A helical minibinder against Schizosaccharomyces pombe peroxisomal protein 2

The starting design was an 89-residue minibinder that laid two helices across a lysine- and arginine-rich face of peroxisomal protein 2 from Schizosaccharomyces pombe.

Target sequence: MTHNTMLQRFNGLLEPTHLYIVSVVAYSACNRPDKISGIAKEAMEHVGPSIYPKLREALVKSSPLVGFPRTINSLREMTTNIPPPFPDEFARAADADIDTGKRGKIYFEKTYGKVTQRVLRSMQSSSLDLANIALDYAYGKVLSFNEVVSPLETSLMIIAALVPQDVNPQLRGHLKGALNHGATKEQVMSARNIALEISKECGIQFKGDIETL

Starting design: GYLTPAQIQEVKDLFQELASLTKQADAVDDKIDPIESEIEELAAEGTGAAKIRIAELNVEKAPLDVELGGLDAKVEVVFDKIMAVRASA

Computed backbone of the complex, before any changes:
């Protein structure tokens, strides 16, 4: 029995919208932009055209984790091969009128909970600038904007971005952080396992075991 | 200004201590997390038996909470020392 679709391959592990978000981000993080359009096409056929802006936003949100080059290539593959069914707009236009730095700090604190200060001190000891960029840019401008991709969906997306990179310290924090954003243990482990299977398919070599809950 | 060679060595030692304390705190959290997860499941059940088990689990958790608090306090002290050396330059 071959499993030619993502839905067939990972049947029952996540609801379809979450599966497609995790899948496109995992392949993007693996530097496989060639896989993105096939997944987006399947997603639109199964869920409908309303999933397109979610996949686009998930890829945009992944950029502080995956990096701009892989994100740019992944978005190009999707838009070139599947024209957007809705006009593109500045999703974050209303952010111009709010304190996104404060929003990001709150989101960072919710993600890390009781270990927030320890994580922050670790980054600050290495670079004060990096810590500020992570809070103001990654969390403030990017991850804490949740009007298109929810906090739960964002947490699953983050797991998908981190597994292929073999970065257990950061993955460990976000596996637990997903629970803080409302994911169930089953959803977290499914996202992690799907991303791991995609990573293996893509030839990613891991130094050791990938973190679990 | 620039750090002296002695200050550079001091900061290097402090970074090693910070990394060690962080690893120890993470290990203690790994012991706490399954206890907290079981408590949450039992709280959702809401039975008298579940309440008794929660109390037992909180007894088991208490010394780990104390250990974690101590480690996190040490992290703050080490971090403050690093920043103080950098500020004196």
């Amino acid at each position: 029995m071959t499993h030619n679709t993502m839905l067939q391959r990972f049947n029952g592990l996540l609801e379809p919208t979450h599966l497609y978000i995790v899948s496109v981000v995992a392949y993007s993080a693996c530097n496989r932009p060639d896989k993105i359009s096939g997944i987006a096409k399947e997603a639109m056929e199964h869920v409908g055209p309303s999933i397109y802006p979610k996949l686009r936003e998930a890829l945009v949100k992944s950029s502080p984790l995956v990096g701009f080059p892989r994100t740019i290539n992944s978005l190009r593959e999707m838009t070139t091969n599947i024209p957007p069914p809705f006009p593109d707009e500045f999703a974050r236009a209303a952010d111009a009128d709010i304190d996104t730095g404060k929003r990001g700090k709150i989101y960072f604190e919710k993600t890390y909970g009781k270990v927030t200060q320890r994580v922050l001190r670790s980054m600050q000891s290495s670079s004060l600038d990096l810590a500020n960029i992570a809070l103001d840019y990654a969390y403030g401008k990017v991850l804490s904007f949740n009007e298109v991709v929810s906090p739960l969906e964002t947490s699953l997306m983050i797991i998908a971005a981190l597994v292929p990179q073999d970065v257990n310290p950061q993955l460990r924090g976000h596996l637990k952080g997903a629970l803080n954003h409302g994911a169930t243990k089953e959803q977290v482990m499914s996202a992690r396992n799907i991303a791991l299977e995609i990573s293996k398919e893509c030839g990613i070599q891991f130094k050791g075991d990938i973190e679990t809950l | 200004g620039y750090l002296t060679p002695a200050q550079i060595q001091e900061v290097k030692d402090l970074f090693q201590e910070l990394a060690s304390l962080t690893k120890q705190a993470d290990a203690v959290d790994d012991k706490i997390d399954p206890i907290e997860s079981e408590i949450e499941e039992l709280a959702a059940e809401g039975t008298g038996a579940a309440k008794i088990r929660i109390a037992e689990l909180n007894v088991e958790k208490a010394p780990l909470d104390v250990e974690l608090g101590g480690l996190d306090a040490k992290v703050e002290v080490v971090f403050d020392k690093i920043m103080a050396v950098r500020a004196s330059a």

Along binder helix 1, the acidic D26, D29, D30, D33, E36 and E41 formed salt bridges with a basic strip made of target K114, R118, R172, K176 and K185. From helix 2, D72 paired with target R118 and E76 with target R121. Binder F15, F79 and M83 covered a less charged patch around target Q124, S125 and L128. All structures and binding effects here are computed and would need to be confirmed by experiment.

1. The first mutant combined L18->F, T22->V and K23->A in binder helix 1 and was expected to enhance affinity over the starting design. L18 had only grazed target S125, whereas F18 lay against target R121, S122 and S125, so the ring probably filled space that leucine left open. V22 rested on target R118 as threonine had, and position 23 made no lasting contact in either form. No edit was tested alone, and all three were carried forward as the running best.

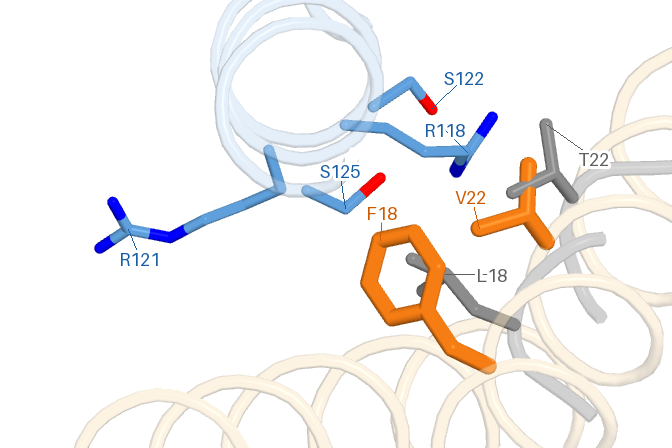
L18->F and T22->V beside target R118, R121, S122 and S125, with old side chains in gray, new ones in orange and target residues in blue. Throughout, dashed lines are the polar contacts of just the one model drawn; some don't hold up in repeat predictions, and the text doesn't count them.

2. E40->K in helix 1 and L68->V in helix 2 were together expected to enhance affinity. Neither residue at position 40 engaged the target steadily, and V68 brushed target R118 as lightly as leucine had. A backbone hydrogen bond appeared between binder D26 and target R172, but the edited residues' own contacts did not explain the gain. This mutant became the running best.

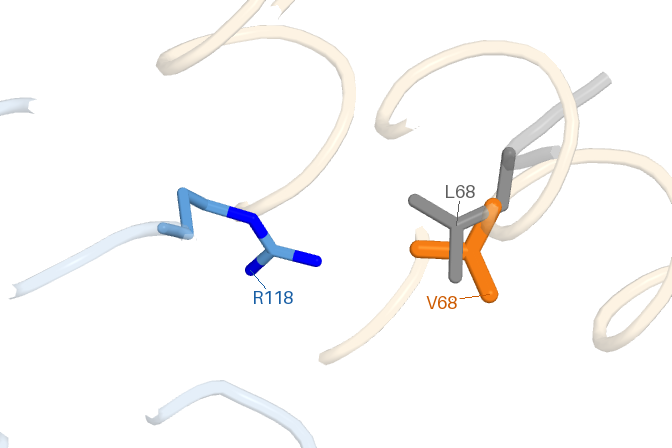
L68->V next to target R118.

3. The reversal K40->E left expected affinity about the same. The restored glutamate just reached target K185, binder S37 gained a backbone hydrogen bond with that lysine, and binder D33 settled against target K176. The charge at position 40 thus seemed to matter little, which pointed to L68->V as the likelier source of the previous gain. The running best kept K40.

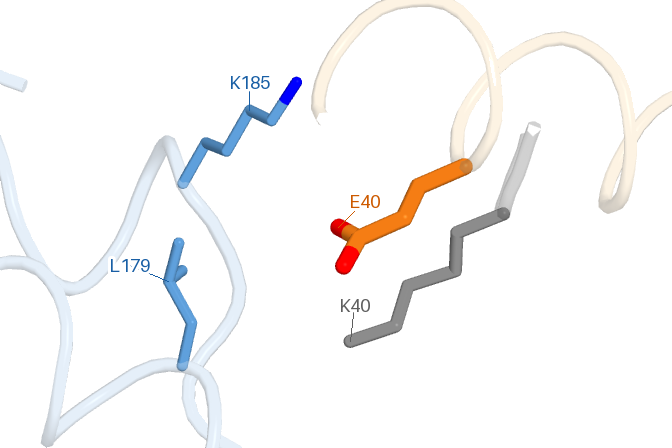
K40->E with target L179 and K185.

4. With D26->N, I52->V and V75->I, no clear change in affinity was expected. In helix 1, N26 replaced the salt bridge to target R118 with a hydrogen bond and kept the backbone hydrogen bond with target R172. In helix 2, I75 added contact with target R118, while position 52 stayed out of the interface. Either a neutral amide served adequately at position 26 or small effects cancelled. None of the edits was kept.

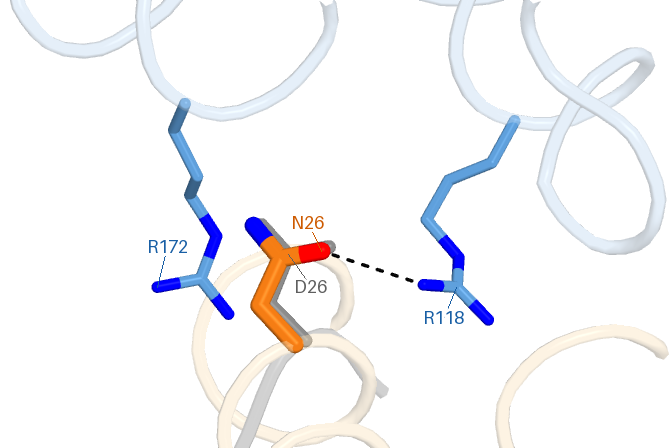
D26->N with target R118 and R172.

5. F18->Y, A25->D and K40->M, all in helix 1, were expected to reduce affinity sharply. The binder could no longer be placed reliably on the target, so its new contacts were unknown. F18 had sat against target R121, S122 and S125, and A25 against target R118. An added hydroxyl or carboxylate may have been hard to fit and desolvate at these sites, whereas K40 had no stable contact to lose. The loss could not be assigned to one edit, and the running best stood.

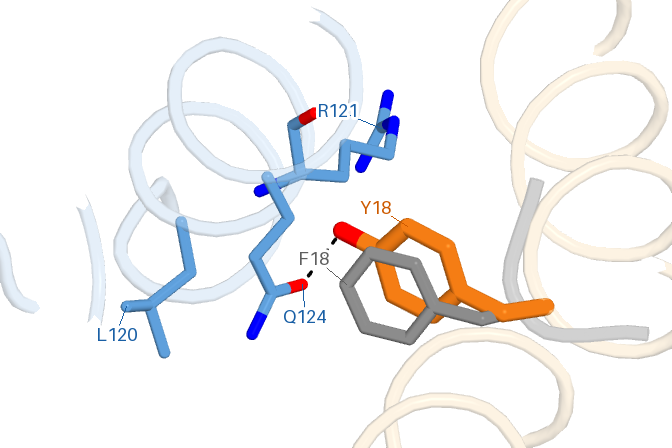
F18->Y with target L120, R121 and Q124, the old binder overlaid on the new pose.

6. For F15->H, V68->Y and D72->W, the prediction was a large reduction in affinity, with no trustworthy bound arrangement. The edits replaced the phenyl ring that had lain on target S125 and removed helix 2's salt bridge to target R118. They also put two bulky aromatics near that arginine, where crowding was a plausible but unproven cause. All three were dropped.

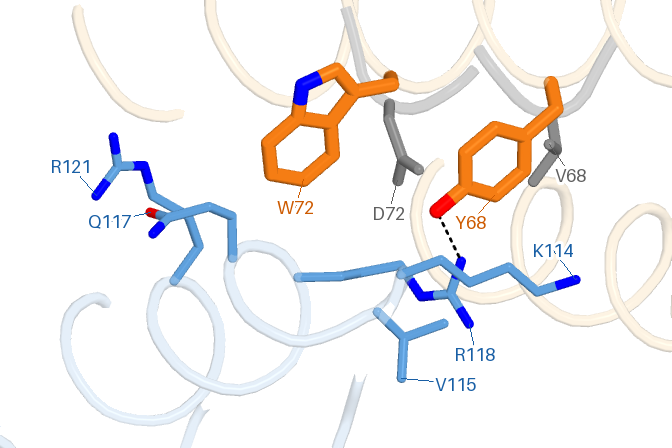
D72->W and V68->Y with target K114, V115, Q117, R118 and R121.

7. A mutant carrying E41->D, G48->A and K51->Q was expected to bind about as well as the running best. D41, one methylene shorter than glutamate, lost the salt bridge to target K185, and binder S37 lost its hydrogen bond to the same lysine. Binder D29 gained packing against target K114, while positions 48 and 51 in helix 2 remained unengaged. The links to target K185 therefore appeared dispensable. The edits were not carried forward.

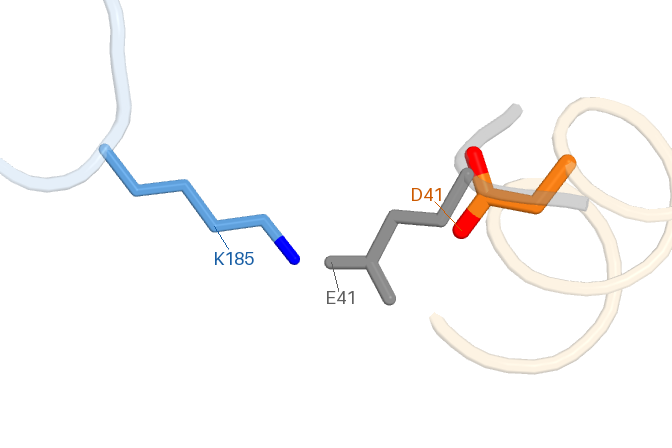
E41->D near target K185.

8. The single edit D26->W in helix 1 was expected to enhance affinity. Aspartate had formed a salt bridge with target R118, whereas tryptophan spread over target V115, R118, V119 and R172 and preserved the backbone hydrogen bond with R172. Binder D33 also gained a salt bridge to that residue. An indole can cover both valine methyl groups and the flat faces of arginines, which probably made up for the lost charge. This became the running best.

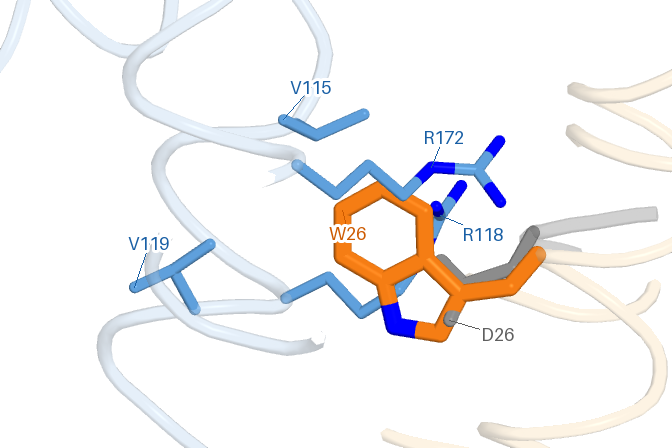
D26->W among target V115, R118, V119 and R172.

9. W26->Q lowered the expected affinity. Glutamine leaned only on target R172, giving up the backbone hydrogen bond and the contacts with target V115, R118 and V119. Binder D30 gained a salt bridge to target K176, but binder D33 lost its bridge to target R172, and binder M83 came away from target L128. With neither a ring nor a negative charge, glutamine apparently offered this site little. W26 stayed.

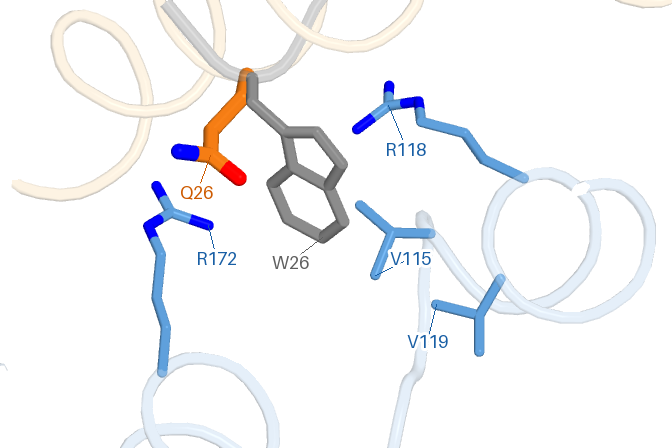
W26->Q with target V115, R118, V119 and R172.

10. After W26->Y, affinity was expected to be essentially unchanged. Tyrosine retained the packing against target R118 and R172 and the backbone hydrogen bond, though not the contact with the valines. The links from binder D33 to target R172 and from binder M83 to target L128 were again lost. An aromatic ring against the two arginines therefore seemed sufficient, but the running best kept tryptophan.

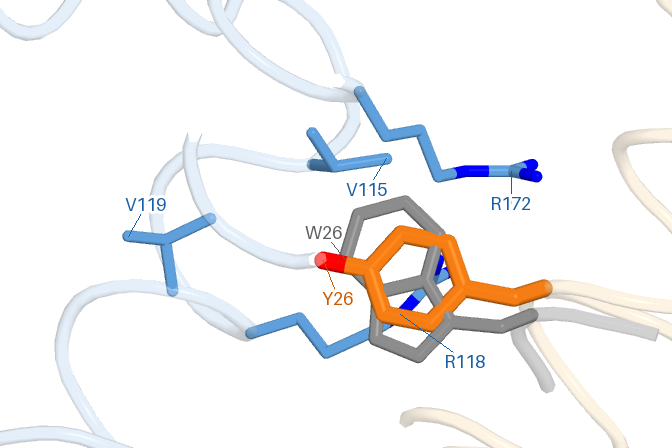
W26->Y with target V115, R118, V119 and R172.

11. W26->D, together with A49->G and I52->A, had little effect on expected affinity. Aspartate formed salt bridges with both target R118 and R172, keeping the packing and backbone hydrogen bond at the latter. The two helix 2 positions had no regular partner on the target, and contacts elsewhere shifted as in mutant 9. Charge pairing may have substituted for aromatic packing, although the contacts did not fully explain why this reversal was neutral when D26->W had helped. The running best was retained.

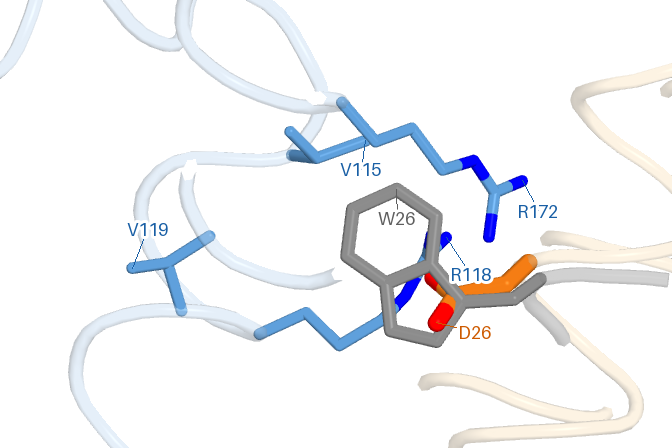
W26->D with target V115, R118, V119 and R172.

12. D33->T in helix 1 was expected to reduce affinity. Aspartate had paired with target R172 and K176, while threonine only hydrogen-bonded to and rested against K176. Binder W26 also lost its packing against target R172, and binder R86 its hydrogen bond to the backbone of target S125. A negative charge seemed to suit this position between two basic side chains better than a hydroxyl did, and D33 was kept.

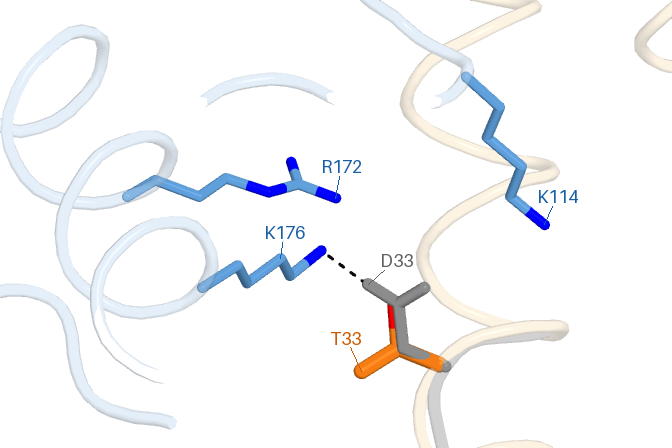
D33->T with target K114, R172 and K176.

13. Combining F15->S, W26->D and A49->G gave no appreciable shift in predicted affinity. The small serine lost the contact F15 had made with target S125, and position 49 remained uninvolved. D26 again bridged target R118 and R172, with the same changes elsewhere as in mutant 11. The ring at position 15 thus appeared nonessential, perhaps because binder F18 and F79 also covered target S125. These edits were not adopted.

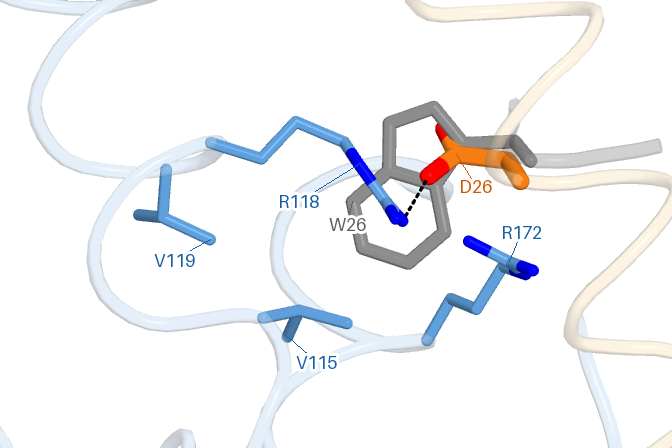
W26->D beside target V115, R118, V119 and R172.

14. F15->S and W26->D, this time with K51->E, were expected neither to enhance nor to reduce affinity noticeably. S15 and D26 behaved as in the previous mutant, although binder M83 now stayed on target L128. Position 51 found no lasting partner with either charge, suggesting that extra acidity outside the interface did little. The running best was unchanged.

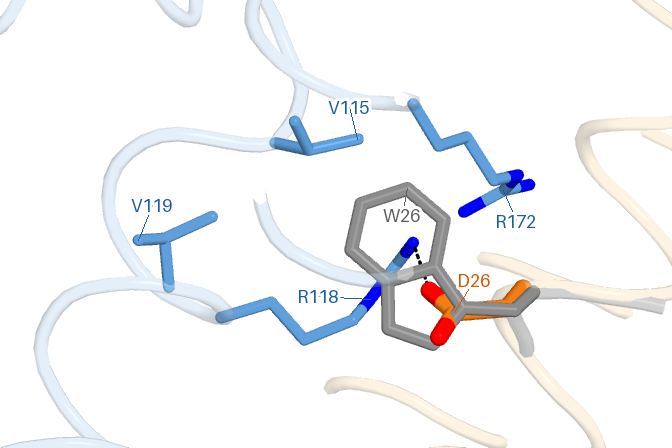
W26->D shown against target V115, R118, V119 and R172.

15. With F15->S, W26->D and A89->G, expected affinity again stayed level. S15 lacked the contact with target S125, and D26 made both arginine salt bridges and the backbone hydrogen bond, though without packing against target R172. Position 89, at the binder's nonhelical C-terminus, made no persistent contact before or after, so its methyl group probably mattered little. The edits were not kept.

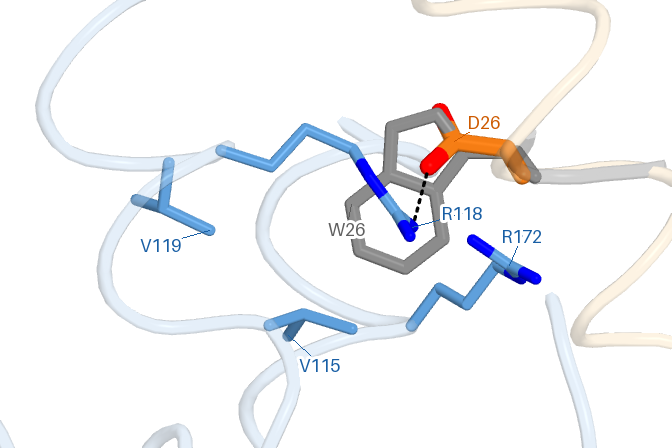
W26->D amid target V115, R118, V119 and R172.

The best design overall was mutant 8, which carried L18->F, T22->V, K23->A, D26->W, E40->K and L68->V. It was expected to have much higher affinity than the starting design, and its interface was predicted with moderate confidence.

Final design: GYLTPAQIQEVKDLFQEFASLVAQAWAVDDKIDPIESEIKELAAEGTGAAKIRIAELNVEKAPLDVEVGGLDAKVEVVFDKIMAVRASA

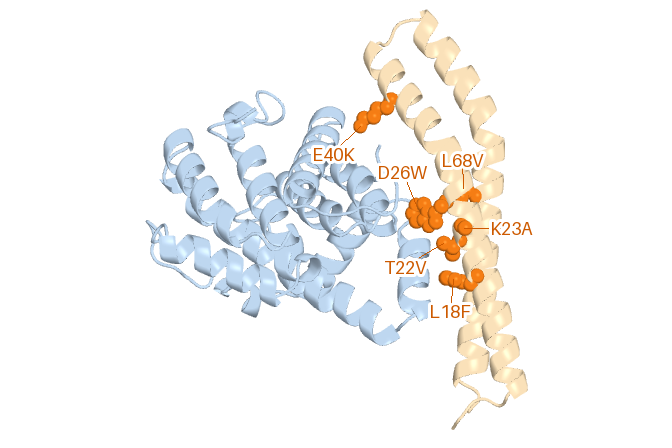
The final complex, with the target in pale blue, the binder in pale orange and side chains that differ from the start as orange spheres.

The predictions favored a binder that met this target's basic face with well-placed acids and aromatic rings. Binder D29, D30, D33, E36, D72 and E76 supplied the salt bridges, with the most direct evidence for an acid at position 33. At position 26, tryptophan or tyrosine suited target R118 and R172, and aspartate was comparable in mutants where it paired with both. Binder F18 and F79 covered the target helix from R121 to S125, while the small, nonpolar binder V22 and A25 sat against target R118. Binder F15, the charge at position 40 and the contacts with target K185 and L128 seemed less important.

The predictions disfavored glutamine at binder position 26 and threonine at 33. The largest expected losses came from mutants that included more polar residues at 18 and 25 or bulky aromatics at 68 and 72, although those edits were only tested in combination.